# Minibinder edits against a Dermatophilaceae universal stress protein

The target is a universal stress protein from Dermatophilaceae.

Target sequence: MTTTHRPHPAAKRPAVGDVVAGLVGDDTTSSVTRAAVREAMARGARVRFLQVLRDGMTPEERAACDEATFTAALRALREAPRLPVTFEVVDGEPAPTFVRRSEGASVLVVAQDQPAEDDGVARYCLSHAPCDVLTVHPESKAPARI

Starting binder: MTPREAKRLLERELRRLGKLSPRIEELIDRMEEEAGDGEFIFIAMMLIMRLEDDPEVRNADPEEIEEAIREADDQFEFRDERPGARRR

Backbone model:
């Protein structure tokens, strides 16, 4: 399901920090949103969906990413229908933005890097984030139905 | 999707279920005017999902539908920091 990498615990505040879901508008969005909602439920935290898209998209492409992200988030929220939610949408480089925006968070949830990627987002976040980082494996093994 | 498209879909679903009334139309119009575009679209999509998936919402009377709309609005906060995005 998910792999948790927890840096040595920093002294966190008495108030529970948000769970930040780092989203890049691709096919990992549903796995990351689902994991972030589950973490927020477990911690009693609010969830922040943070979508960071690189420059160079057309308005139509951005709208499609937004809609796909909203759909994935809504499906994830079925498990926690009253969970407080914030959406943040930002243009920029995903990994540094996730790190900057995770200040004060309980955990930053991001998709696991592909094995062949050299400088992946998850690796960057594990090295630089000021909070725990949860990396999320996509569920890839559906049973053969036929 | 635009806010107007989202409103149309929400009102279509409410009409299909026999839940659309002038009071509910007015509430939705007010939300559309007061919310940013992304916020309204997300709230509308959430309400459509609840009408389809949640029997308590789907079977609610008009006053309960109004409350469900207000609860959805209270649950959600949206920040769009992209250039040219609609802002409050």
């Amino acid at each position: 399901m998910t792999t948790t990498h927890r840096p040595h615990p920093a002294a966190k505040r008495p108030a529970v920090g948000d769970v930040v879901a780092g989203l890049v508008g691709d096919d990992t969005t549903s796995s990351v949103t689902r994991a972030a909602v589950r973490e927020a439920m477990a911690r009693g935290a609010r969830v922040r969906f943070l979508q960071v898209l690189r420059d160079g998209m057309t308005p139509e492409e951005r709208a499609a990413c937004d809609e796909a992200t909203f759909t994935a988030a809504l499906r994830a929220l079925r498990e926690a229908p009253r969970l407080p939610v914030t959406f943040e949408v930002v243009d920029g480089e995903p990994a540094p933005t996730f790190v900057r925006r995770s200040e004060g968070a309980s955990v930053l949830v991001v998709a696991q890097d592909q094995p062949a990627e050299d400088d992946g987002v998850a690796r960057y976040c594990l090295s630089h984030a000021p909070c725990d980082v949860l990396t999320v494996h996509p569920e890839s093994k559906a049973p053969a139905r036929i | 999707m635009t806010p107007r498209e989202a409103k149309r879909l929400l009102e279509r679903e409410l009409r299909r279920l026999g839940k659309l009334s002038p009071r509910i139309e007015e509430l939705i119009d007010r939300m559309e005017e007061e919310a940013g575009d992304g916020e309204f679209i997300f709230i509308a999509m959430m309400l459509i999902m609840r009408l389809e998936d949640d029997p308590e919402v789907r079977n609610a009377d008009p006053e309960e539908i109004e409350e469900a709309i207000r609860e959805a609005d209270d649950q959600f906060e949206f920040r769009d920091e992209r250039p040219g995005a609609r802002r409050r």

All structures and changes in binding described here are computational predictions, not measurements.

1. The first mutant is E81Q. Binder E81, on the binder's strand, pairs with the backbone of target V89 and forms a salt bridge with target R101. The mutant ranks lower than the starting design. Glutamine keeps the backbone pairing but offers R101 only a neutral hydrogen bond, so the negative charge probably matters.

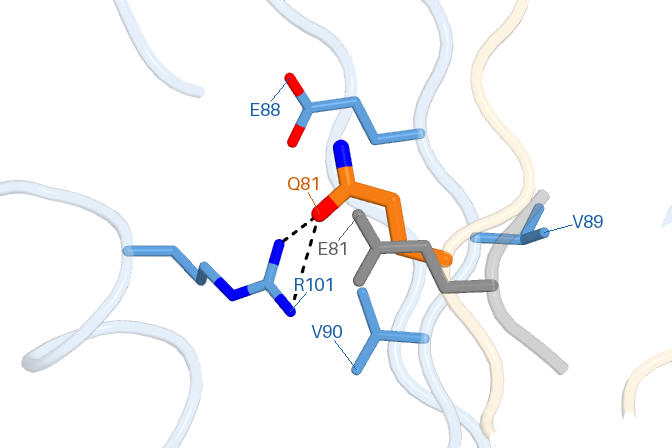
E81Q with target E88, V89, V90 and R101, showing the old side chain in gray, the new one in orange and target residues in blue. Dashes in these pictures mark polar contacts in a single prediction; the text follows the consensus of the predictions, so the two can differ.

2. E77R changes a strand residue that pairs with the backbone of target V85 and F87 and rests against T86. Predicted affinity is far lower. The arginine cannot be placed reliably, so its contacts are unknown, though repulsion from nearby target R46 is a possible cause.

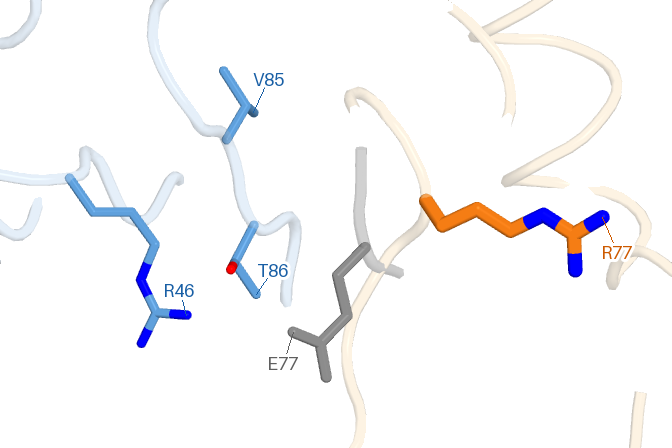
E77R laid onto the earlier design's pose, with target R46, V85 and T86.

3. E64G/D74E alters two residues in the binder's fifth helix, neither in lasting contact with the target. The mutant ranks about level with the starting design, which is retained. The new residues also stay clear of the target, which likely explains the lack of effect.

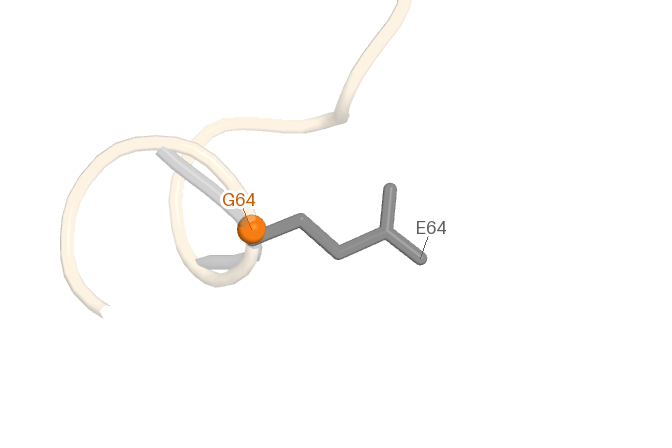
E64G, with the old binder laid onto the new pose and no target residue close enough to draw.

4. M45F/M49H replaces two methionines in the binder's third helix. M45 lies against target F70, T71 and L74, and M49 against target L74 and R78. This is a poorer predicted binder. H49 keeps both partners, but F45 loses T71, and binder F76 loses target V85. Rigid rings may fit this helix face less well than flexible methionines, although neither edit is tested alone.

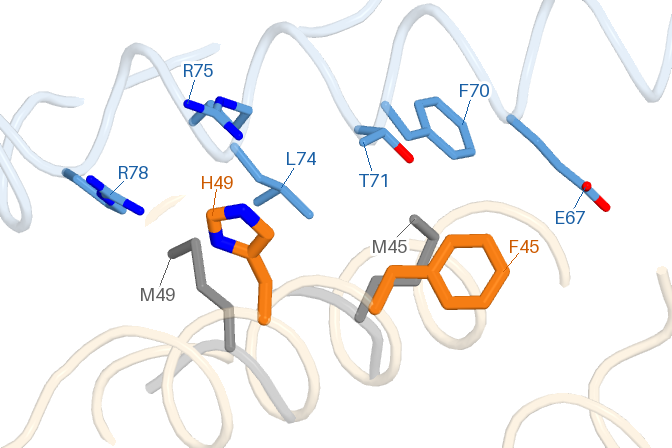
M45F/M49H with target F70, T71, L74 and R78.

5. M49D/P83A changes the methionine touching target L74 and R78, and a loop proline touching target D91. The mutant ranks higher and becomes the best design so far. Binder D49 forms a salt bridge with R78, while A83 only grazes D91. Elsewhere, binder F78 loses target V89, and binder R79 approaches the like-charged target R48. The new charge pair plausibly outweighs these costs, but P83A may also contribute.

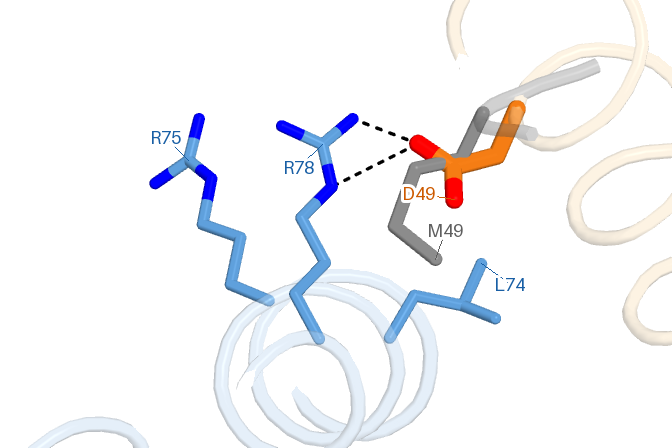
M49D with target L74, R75 and R78.

6. F76I edits the start of the binder's strand, where phenylalanine sits against target L77 and V85. It is predicted to bind better and is carried forward. Isoleucine touches only V85, and binder F78 regains target V89. A smaller, beta-branched side chain suits a strand and may let this one settle more snugly against the target.

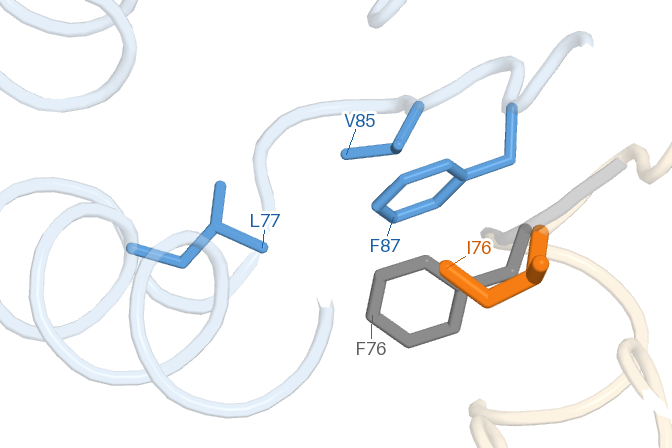
F76I with target L77, V85 and F87.

7. R79L/E81Q changes two strand residues. Binder R79 touches target T86, forms a salt bridge with E88 and pairs with the backbone of F87 and V89; binder E81 engages target V89, V90 and R101. The mutant ranks far below the best design so far. Both salt bridges and both backbone bonds to V89 disappear, as does binder F78's contact with it. This end of the strand appears to loosen, and mutant 1 suggests that E81Q bears part of the cost.

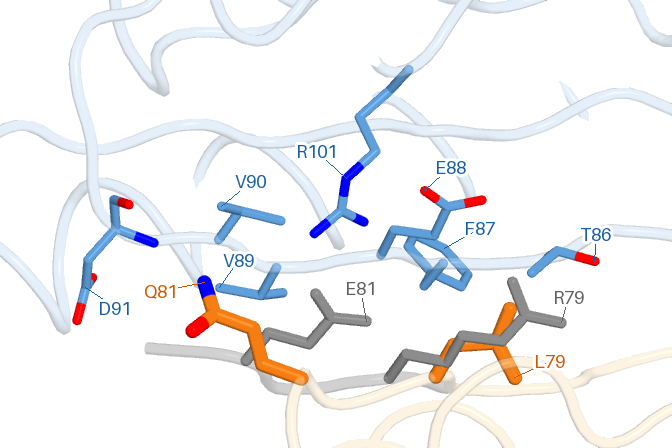
R79L/E81Q with target T86, F87, E88, V89, V90 and R101.

8. G38K/I76S replaces a third-helix glycine that grazes target F70 and the isoleucine resting on target V85. It is predicted to bind far worse. Binder K38 reaches target V89 and forms a salt bridge with D66, but binder S76 scarcely meets V85, and the strand loses packing against target T86 and V89 and a backbone bond to V89. Position 76 may need a hydrophobic anchor, though the lysine could also disturb the strand.

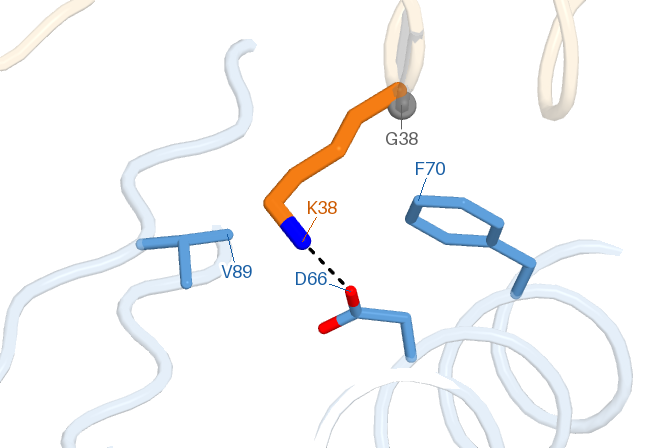
G38K with target D66, F70 and V89.

9. D53N/Q75K alters two polar contacts. Binder D53 forms a salt bridge with target R78, while binder Q75 hydrogen-bonds to the backbone of target P81, L83 and V85 and lies against R82 and L83. Predicted affinity is lower. N53 hardly reaches R78, and K75 bonds only to the backbone of target R82. Loss of the glutamine's network is a likely cause, although the edits are not separated.

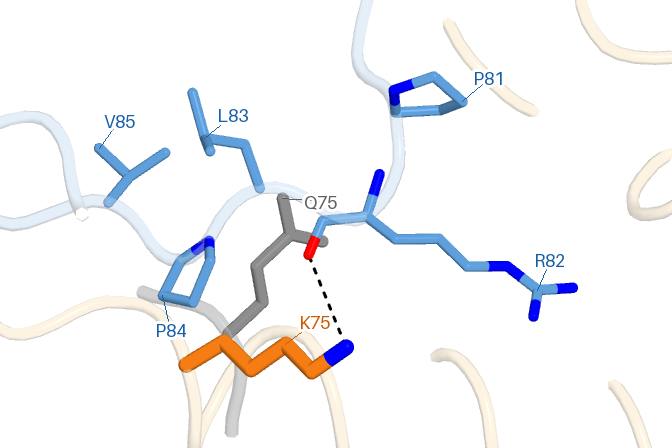
Q75K with target P81, R82, L83, P84 and V85.

10. I41W/D54Q changes a third-helix residue that sits on target F70 and a loop residue that brushes target R82. The mutant ranks lower. Binder W41 spans target F70 and L74, Q54 grazes target P81, and binder F42 gains target A73 and L77. However, binder M1, M45 and F78 lose target E67, F70 and V89, respectively, suggesting that the bulky ring displaces existing packing.

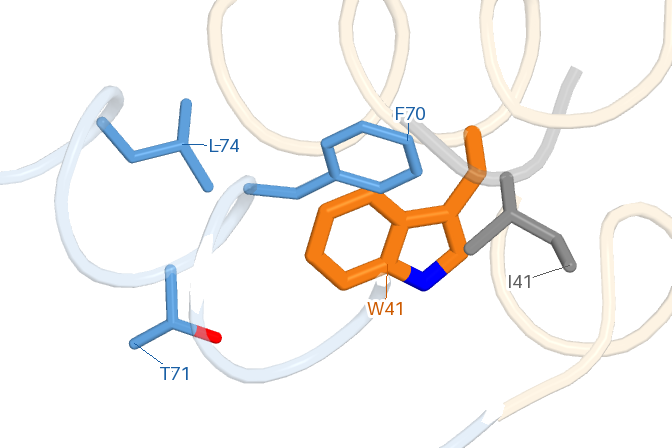
I41W with target F70, T71 and L74.

11. D53F/R79T replaces the binder's salt-bridge partners for target R78 and E88; R79 also touches target T86 and pairs with F87 and V89. This is a better predicted binder and becomes the best design so far. F53 lies against R78, which still has binder D49 as a charge partner, and T79 keeps both backbone bonds. The ring may cover the arginine usefully, and threonine favors strands, but either edit could supply the gain.

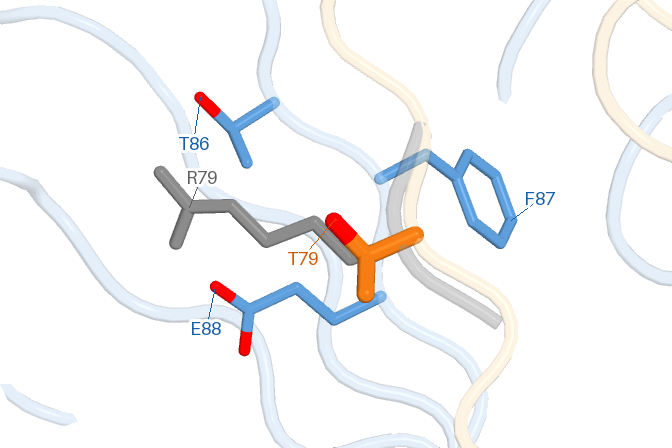
R79T with target T86, F87 and E88.

12. M46F/E64G changes a third-helix methionine touching target L74 and a glutamate away from the interface. The mutant is predicted to bind worse. Binder F46 reaches target L74 and L77, and its helix neighbors add contacts, but binder M1 loses target E67 and binder I76 loses target V85. The ring may shift the packing, or glycine may weaken its helix, although E64G is tolerated in mutant 3.

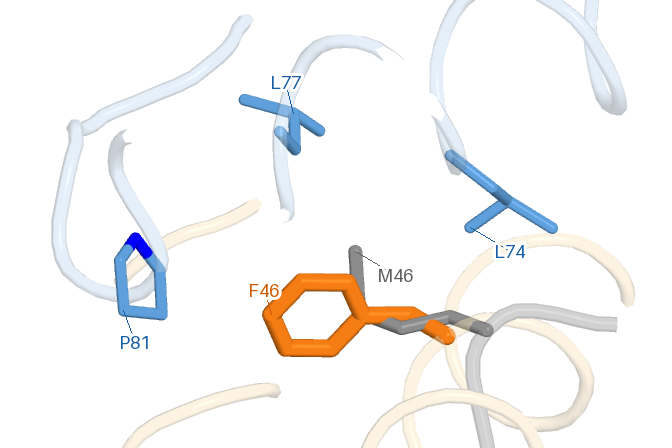
M46F with target L74, L77 and P81.

13. G38L/M46F edits the glycine near target F70 and the methionine on target L74. Predicted affinity is essentially unchanged, and neither edit is kept. Binder L38 meets F70 and F46 stays on L74, while binder I76 again loses target V85. Gains and losses may cancel, but the contacts do not clearly explain the difference from mutant 12.

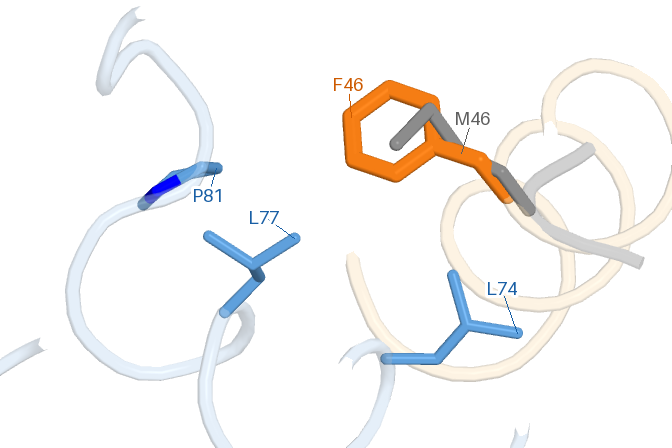
M46F beside target L74, L77 and P81.

14. M45R replaces a binder methionine that now touches only target F70. The mutant ranks lower. Arginine forms a salt bridge with target E67, hydrogen-bonds to T71 and touches L74, but leaves F70. Binder M1 loses E67, and binder E77 loses a salt bridge with target R46. The new polar contacts apparently do not repay the lost ones, including hydrophobic cover on F70.

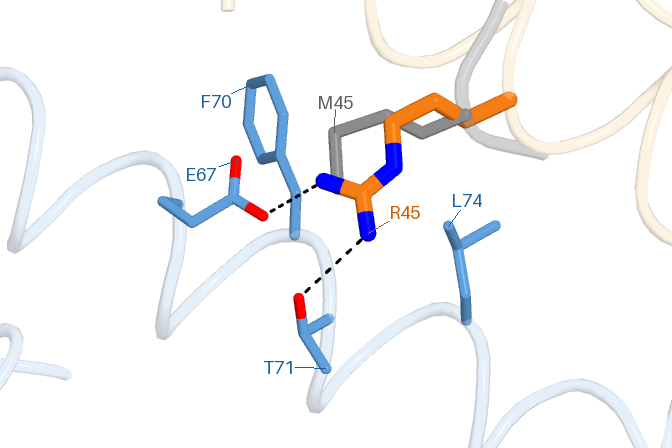
M45R with target E67, F70, T71 and L74.

15. G38L/E52R changes the glycine that grazes target F70 and a third-helix glutamate with no stable target partner. It ranks about the same as the best design so far and is not kept. Binder L38 rests on F70, seemingly to little benefit, and R52 finds no partner either.

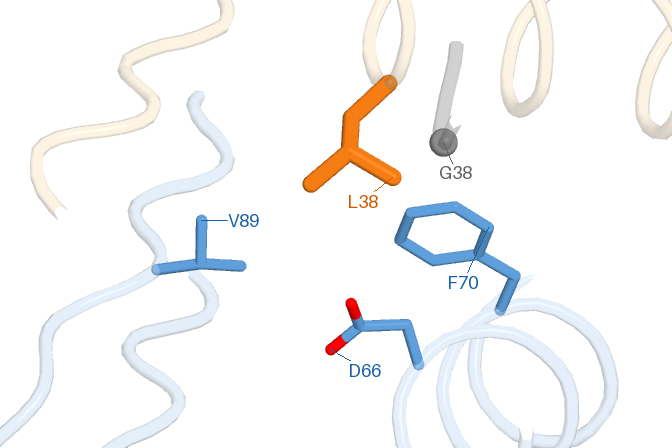
G38L with target D66, F70 and V89.

16. P22E/M45R edits a second-helix proline away from the target and the methionine on target F70. The result is a poorer predicted binder. Binder E22 makes no lasting contact, and R45 again trades F70 for target E67, T71 and L74. The resemblance to mutant 14 points to the arginine.

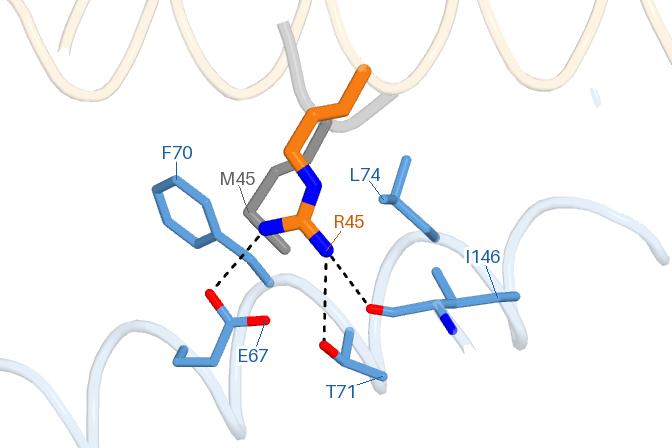
M45R with target E67, F70, T71, L74 and I146.

17. G38L alone adds a side chain where the binder only brushes target F70. The ranking hardly moves, so glycine stays. Leucine touches target D66 and F70, but this extra packing may be too peripheral to matter.

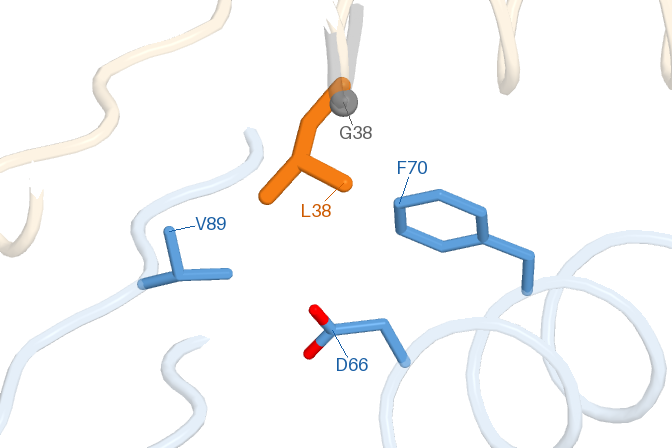
G38L beside target D66, F70 and V89.

18. P22E/G38L combines edits at the proline outside the interface and the glycine near target F70. It is predicted to bind about as well as the best design so far and is not adopted. Binder L38 again touches target D66 and F70, while E22 stays clear, consistent with both edits being neutral.

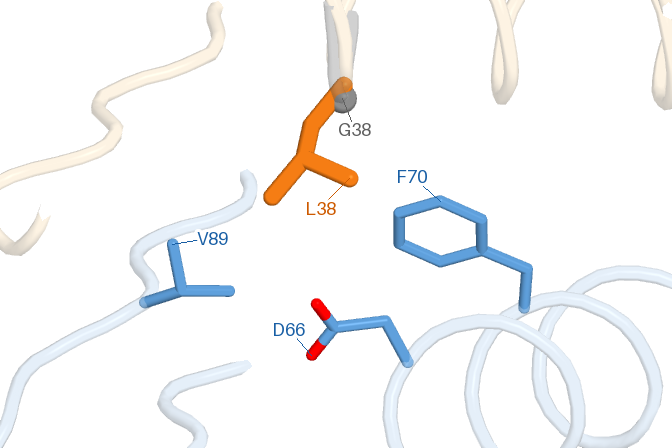
G38L near target D66, F70 and V89.

The best design overall is mutant 11, which carries M49D/D53F/F76I/R79T/P83A. It ranks far higher than the starting design, and its interface is predicted with confidence.

Final binder: MTPREAKRLLERELRRLGKLSPRIEELIDRMEEEAGDGEFIFIAMMLIDRLEFDPEVRNADPEEIEEAIREADDQIEFTDERAGARRR

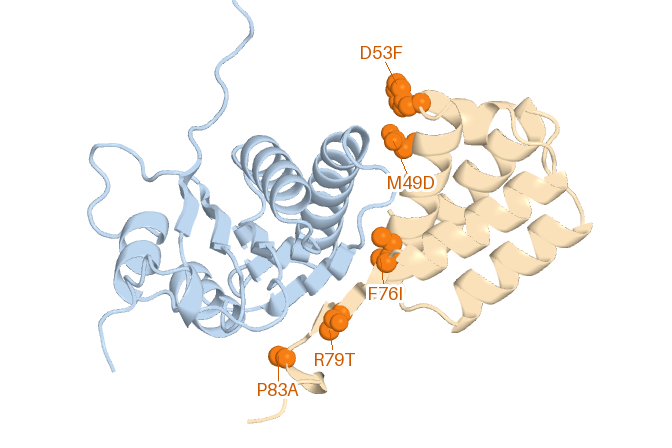
The final complex, with the target in pale blue, the binder in pale orange and side chains that differ from the start as orange spheres.

The predictions favor a binder strand paired with the backbone of target V85, F87 and V89. On the binder, they favor glutamine at 75 to hydrogen-bond to the adjoining target loop, a compact hydrophobic residue such as isoleucine at 76, and glutamates at 77 and 81 facing target R46 and R101. Binder F78 supplies aromatic packing, and threonine at 79 preserves the backbone pairing without a salt bridge.

On the binder's third helix, the favored design covers target F70 and L74 with hydrophobic I41, F42, M45 and M46, and meets target R78 with an acid at 49 and an aromatic ring at 53. The clearest binder edits to avoid are charge reversal at 77, charge removal at 81 and arginine at 45. Paired edits also caution against lysine at 75, serine at 76 and large rings at 41 or 45, while extra bulk at 38 or 46 brings no predicted gain.